Scientist: The target is Antitoxin SocA-like Panacea domain-containing protein: MKEITPLIVANWFLTKESMTPKKVQKLVYYAYSWYLTLMNEKVDDLKNKLFDEKIKAWVHEPAIPMLYNEFKEHKYNSIPKINDFNELEYFNLDTIDILNQVWDEYGHYSANQLESITHQEDPWIKARKGFGPLDSCNAVISDKEIFSYYIKQMKNN

The starting design is a 63-residue minibinder: MDDFTPEELQIEEDEKGPPGMEKMSYEEKKAYHNSVTNSFKVDYSDEDGFFGRLRKWYDRKYL

Predicted structure:
């Protein structure tokens, strides 16, 4: 299977429908975060990661800078839907199942709704510590904070 | 670093802002941002909902 990058994950979501760059960023964040949570058992041994790129605590969303650069020409306009994508080149069945569950839950929210959800969750909040609400921030969102938050949410509800 | 500036990376809106947003003061922009960030919450208490399905998936994998 070929290497998984944030762009590959973004393109998987774009096979589902056209969407804006900011919505793609948030869906890729949730794909990474739930993969990290579901494919690992212990917070101090997080070896199974969907990709290696770091996610930053930007003003409006958890974001991957390389992915932003890929789609920045679209600005606030939707990126076209992708029709030619072979998911089995990149993803095993467990990964596809996780991606489908993320899409089914988060894909119907607007970008502003997803912003509201992510901004109320510990991984983003803790990475933004010490920054004002409109301050530019390149702090890395911690894998340990991601796992700790979502495993707790899943098991306590 | 040449590919990204903090300002460029964090100014882009995936939806067009309200009319006149470019003329808003910092405090007006902050108030608008806070209104968006606190506008929506999801109720995950449904046992057959998202968290319940993921918990069952997780249990099958590790238990």
């Amino acid at each position: 299977m070929k290497e998984i990058t944030p762009l590959i994950v973004a393109n998987w979501f774009l096979t589902k429908e056209s969407m804006t760059p900011k919505k793609v960023q948030k869906l890729v964040y949730y794909a990474y975060s739930w993969y990290l949570t579901l494919m690992n058992e212990k917070v101090d041994d997080l070896k199974n990661k969907l990709f290696d790129e770091k996610i930053k605590a930007w003003v409006h969303e958890p974001a991957i800078p390389m992915l932003y650069n890929e789609f920045k020409e679209h600005k606030y306009n939707s990126i076209p839907k992708i029709n030619d994508f072979n998911e089995l080149e990149y993803f095993n069945l467990d990964t596809i199942d996780i991606l489908n569950q993320v899409w089914d839950e988060y894909g119907h929210y607007s970008a502003n709704q997803l912003e509201s959800i992510t901004h109320q969750e510990d991984p983003w909040i803790k990475a933004r510590k010490g920054f004002g609400p409109l301050d530019s921030c390149n702090a890395v969102i911690s894998d340990k904070e991601i796992f700790s938050y979502y495993i707790k949410q899943m098991k306590n509800n | 670093m040449d590919d990204f500036t903090p300002e460029e990376l964090q100014i882009e809106e995936d939806e067009k802002g309200p009319p006149g947003m470019e003329k808003m003061s910092y405090e007006e922009k902050k108030a608008y941002h806070n209104s968006v960030t606190n506008s929506f919450k999801v109720d995950y208490s449904d046992e057959d909902g998202f968290f319940g399905r993921l918990r069952k998936w997780y249990d099958r994998k590790y238990l």

How does it sit?

Colleague: Its first helix lies against target W58 and Y68, and its second against P133 and L134. A loop crosses target Y109 and I117, and the third helix covers W34, L38 and M154. All structures and effects here are computed by a prediction model, not measured.

Scientist: Is F51Y a downgrade from the start?

Colleague: No, a predicted upgrade, so it becomes the template, the best design so far and the base for further substitutions. Either ring, on the third helix, contacts target W34, Q153, M154 and N157. A hydroxyl may suit that partly polar patch, though no new hydrogen bond appears.

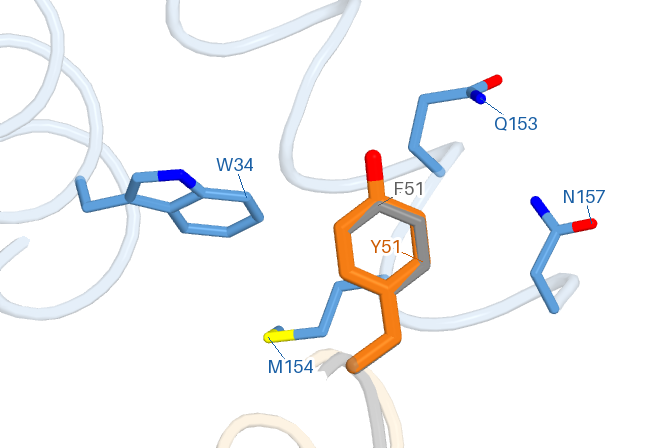
F51Y, with the old side chain gray, the new one orange, and target W34, Q153, M154 and N157 blue. Throughout, dashed lines are the polar contacts of just the one model drawn; only those that persist from model to model count as bonds in the text.

Scientist: Tell me if K29G+N38F+V42Y compromises binding.

Colleague: Yes, predicted binding suffers. Binder K29 and N38 only graze the target, while the loop's V42 rests against target Y109 and I117. Tyrosine may crowd that spot, but the design cannot be placed reliably, and no single substitution can be blamed.

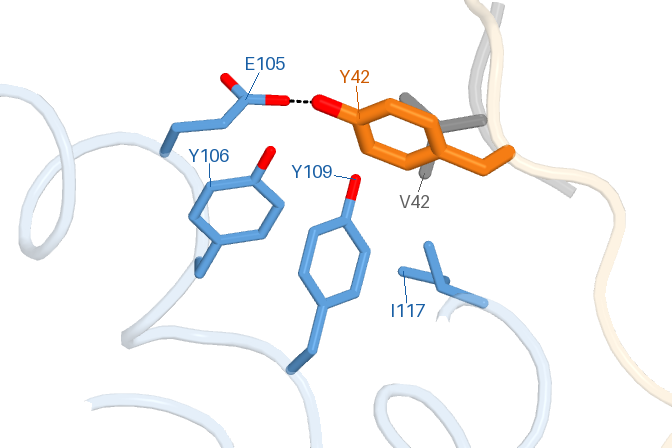
V42Y beside target Y109 and I117.

Scientist: How does K16L+K30L+V42P compare in affinity?

Colleague: It is predicted to outperform the template, and replaces it. In the first helix, L16 gives up lysine's contact with target Y76. In the second, L30 keeps target P133 and adds L134, a plausible hydrophobic match. P42 retains valine's partners. Their individual contributions are unresolved.

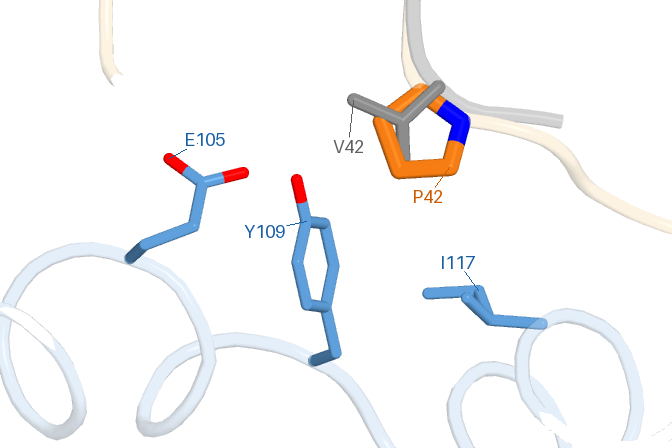
V42P beside target Y109 and I117.

Scientist: Does E15M weaken or strengthen the grip?

Colleague: Neither, as modelled, so the template stays. This first-helix position trades a hydrogen bond to target Y68 for packing against P21, Y68, F71, K72 and K75, perhaps an even exchange.

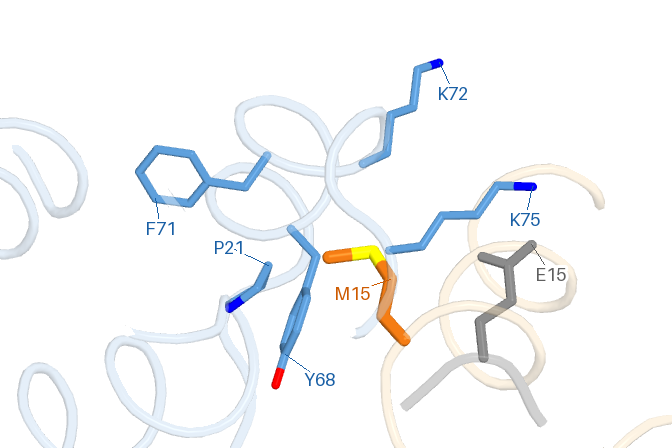
E15M among target P21, Y68, F71, K72 and K75.

Scientist: Should Y44K count as a downgrade?

Colleague: Yes, a predicted downgrade. The binder's loop tyrosine lies against target E105 and hydrogen-bonds to it. Lysine makes a salt bridge there and a hydrogen bond to target Y106, so the contacts alone don't explain the loss. Perhaps a rigid ring steadies the loop better.

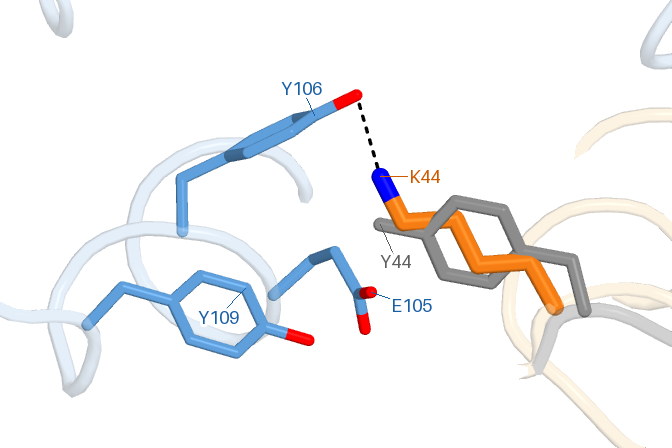
Y44K near target E105 and Y106.

Scientist: Does F40K+Y44T+F50E compromise binding?

Colleague: Yes, severely in the prediction, leaving no dependable placement. In the template, the loop's F40 covers target Y109, Q113 and I117, and the third helix's F50 meets W34, Q101, E105 and Y106. Removing three rings and putting charges against hydrophobic surface is probably costly, though the effects cannot be separated.

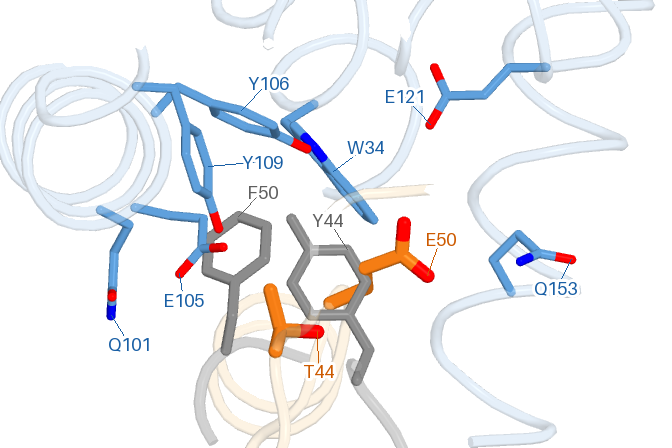
F50E and Y44T laid onto the template's pose, near target W34, Q101, E105 and Y106.

Scientist: How does R53K compare with the template?

Colleague: Its predicted affinity matches closely, and the template stays. Both side chains are positive and only brush target Q101 from the third helix.

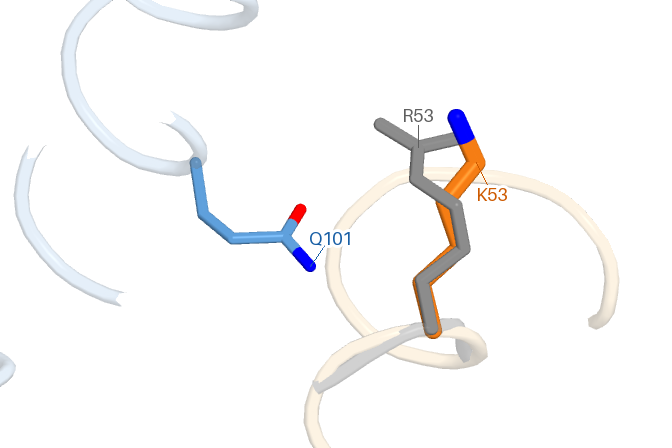
R53K beside target Q101.

Scientist: Does R55K loosen or tighten the grip?

Colleague: The computed grip is essentially unchanged, so arginine stays. From the third helix it hydrogen-bonds to the backbone of target M154 and N157, whereas lysine leans on K155. Those bonds seem dispensable.

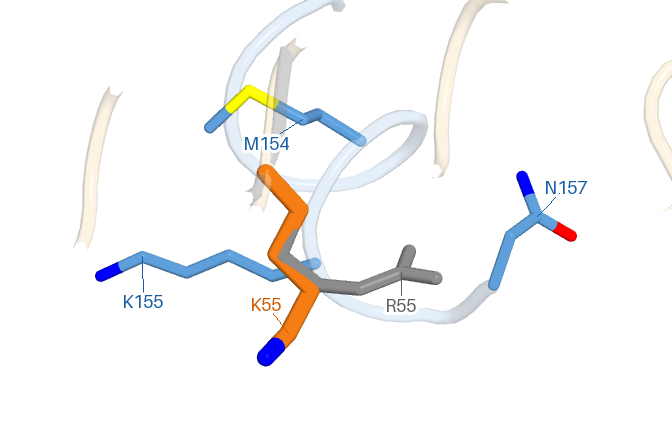
R55K near target M154, K155 and N157.

Scientist: Is Y62F a step down?

Colleague: No, a predicted lateral move, and it isn't kept. Removing this third-helix hydroxyl loses hydrogen bonds to the backbone of target L38, M39 and N40. The ring's contact spreads from target E41 to M39 and N40, which may compensate.

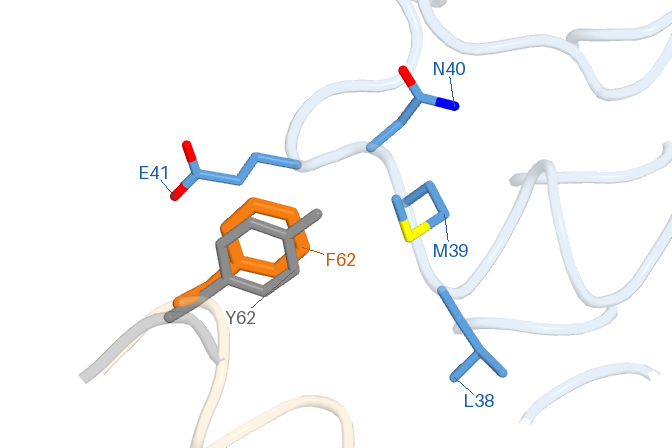
Y62F beside target L38, M39, N40 and E41.

Scientist: Tell me if K29W+L30F+Y44R hurts binding.

Colleague: Yes, binding is predicted to weaken, and the binder shifts. W29 meets target H60 instead of L134, and F30 also loses L134. R44 forms a salt bridge with target E105. That echoes Y44K, but the bulkier second helix could also be responsible.

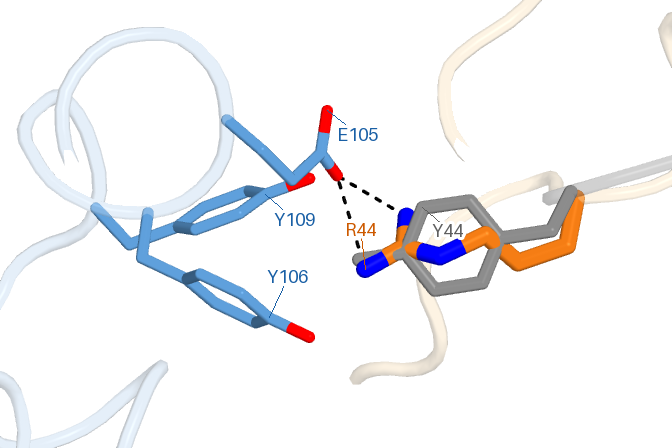
Y44R near target E105, Y106 and Y109.

Scientist: How does E12A compare in affinity?

Colleague: It comes out ahead in the prediction and becomes the template. The first-helix glutamate touches target W58 and Y68 but lies near target E61, another negative charge. Alanine keeps both aromatic contacts and probably relieves the repulsion.

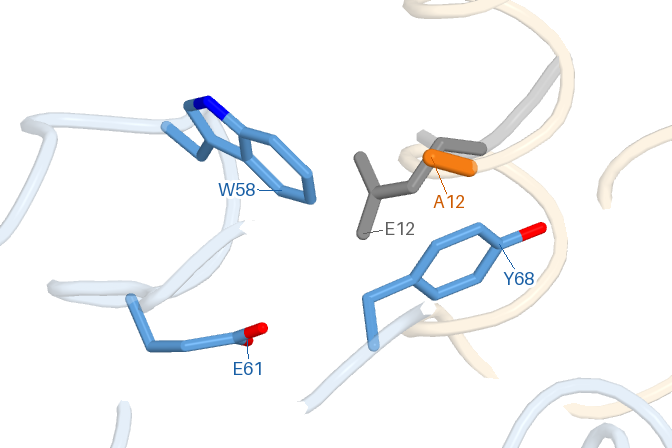
E12A among target W58, E61 and Y68.

Scientist: Does P19M weaken or strengthen the hold?

Colleague: Neither, by prediction, so proline stays. Either loop residue rests on target Y76, and hydrogen bonds rearrange elsewhere without evident benefit.

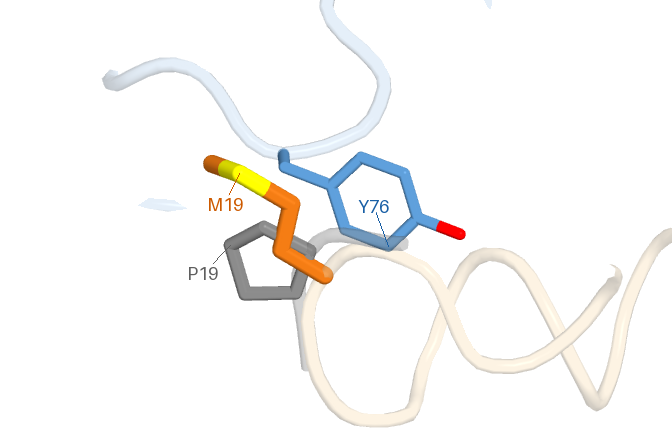
P19M beside target Y76.

Scientist: Would V36I be a downgrade?

Colleague: No, it is modelled as a sideways move, and valine stays. Both touch target E115 and S116 from the second helix. The larger isoleucine also reaches N112, apparently to little effect.

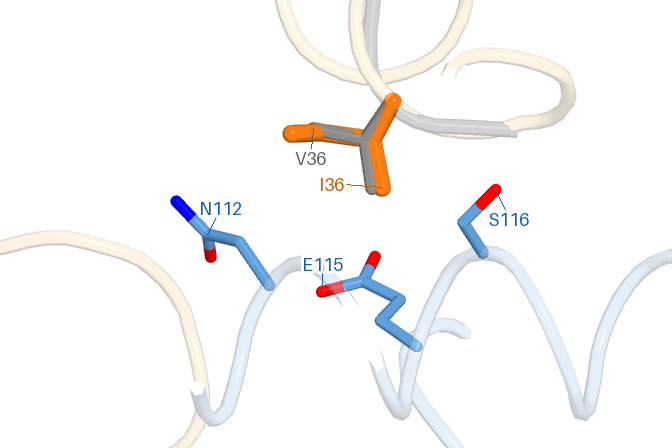
V36I near target N112, E115 and S116.

Scientist: Does W57M compromise binding?

Colleague: No, predicted binding is intact, though the template stays. The third-helix tryptophan contacts target L38, M39, D94 and I98 and hydrogen-bonds to D97. Methionine settles against D97, I98 and Q101, suggesting a smaller hydrophobic residue can serve.

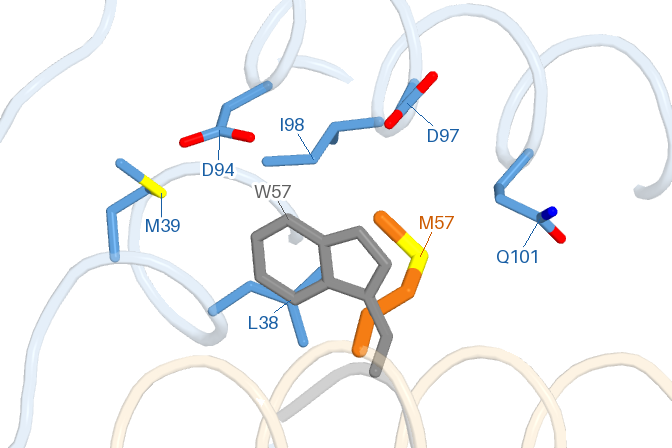
W57M among target L38, M39, D94, D97, I98 and Q101.

Scientist: How does E15Y compare with the template?

Colleague: It is a close match in computed affinity and isn't adopted. Tyrosine swaps the hydrogen bond to target Y68 for others to the backbone of F71, K72 and K75, and packs more widely. As with methionine, extra contacts bring no clear gain.

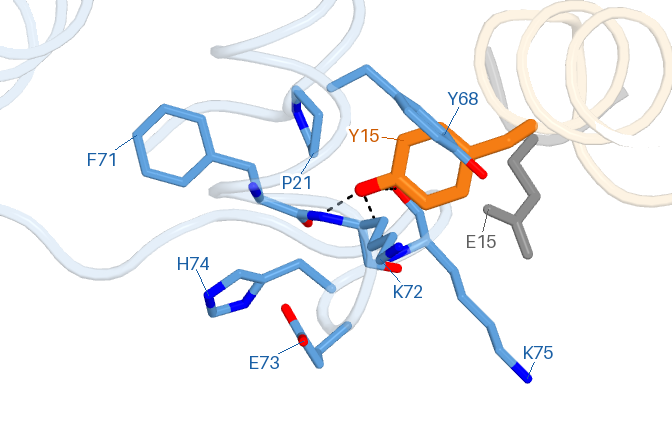
E15Y among target P21, Y68, F71, K72 and K75.

Scientist: Does D3E+P19A+T37A weaken or strengthen the grip?

Colleague: It weakens the predicted grip. Near the binder's N-terminus, neither D3 nor E3 has a steady partner. A19 loses target Y76, and A37, in the second helix, still touches target H119 but loses the hydrogen bond. Binder F4 also leaves target W58, P65 and Y68. Any of these losses could contribute.

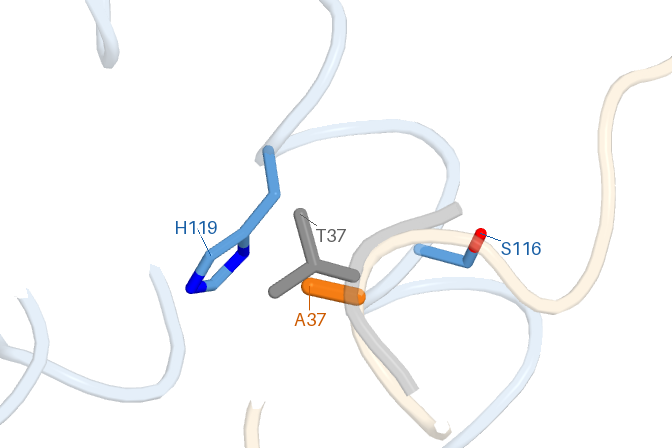
T37A beside target S116 and H119.

Scientist: Should H33Y be considered a downgrade?

Colleague: No, it is predicted to be about level, so histidine stays. Tyrosine extends this second-helix contact from target P133 to V59, H119 and L134. Binder V36 and T37 each lose a contact with target S116, possibly offsetting that.

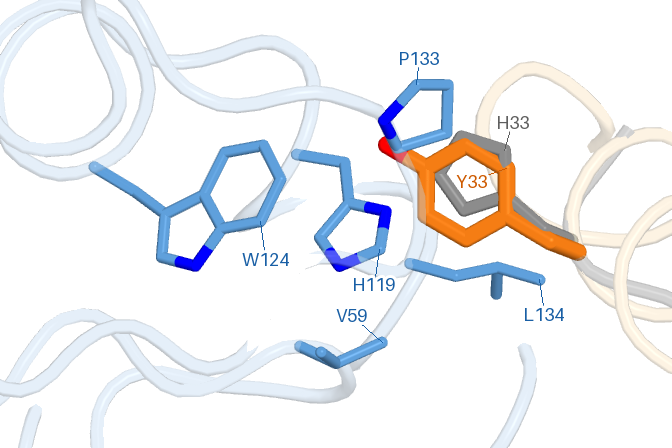
H33Y among target V59, H119, P133 and L134.

Scientist: Tell me if E13Y compromises binding.

Colleague: It doesn't; predicted binding strengthens, and this becomes the template. The first-helix position keeps its contact with target V59 and its backbone hydrogen bond to H60, while exchanging a hydrogen bond to S136 for packing against H60. A ring may cover this surface better than a carboxylate.

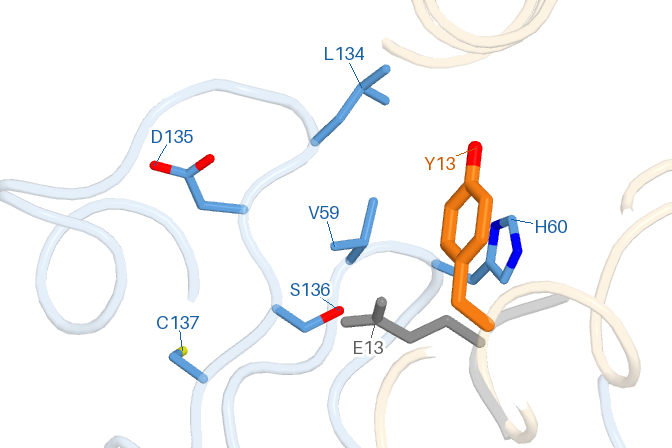
E13Y near target V59, H60 and S136.

Scientist: Which design is best overall?

Colleague: The one carrying E12A+Y13 alongside K16L+K30L+V42P+F51Y, that is, the template just reached with E13Y. It is predicted to bind far better than the start, with a confidently modelled interface: MDDFTPEELQIAYDELGPPGMEKMSYEEKLAYHNSVTNSFKPDYSDEDGFYGRLRKWYDRKYL

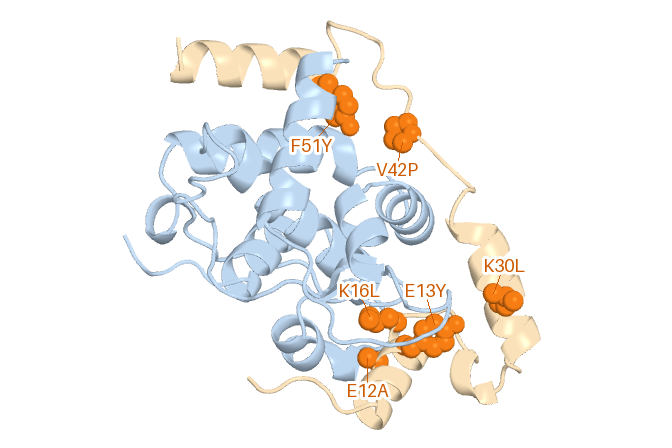
The whole final complex, with the target pale blue, the binder pale orange and side chains that differ from the start as orange spheres.

Scientist: What does this target want from a binder?

Colleague: The predictions favor broad hydrophobic and aromatic coverage. Binder F50, Y51, L54, W57 and Y58 cover the patch around target W34, L38 and M154, while binder F40 and P42 cover target Y109 and I117. The first helix does best with a small, uncharged residue at 12, near target E61, and tyrosine at 13, against target H60. At binder position 44, tyrosine is preferred to a positive charge, despite the acidic partner.

Binder L16, L30 and P42 are supported only as a group. Positions 15, 19, 33, 36, 53, 55, 57 and 62 tolerate the single substitutions tried, without clear gain. The predictions also argue against charges at binder 40 and 50, large rings at 29, 30 and 42, and trimming 19 and 37 to alanine, although those warnings all rest on combined substitutions.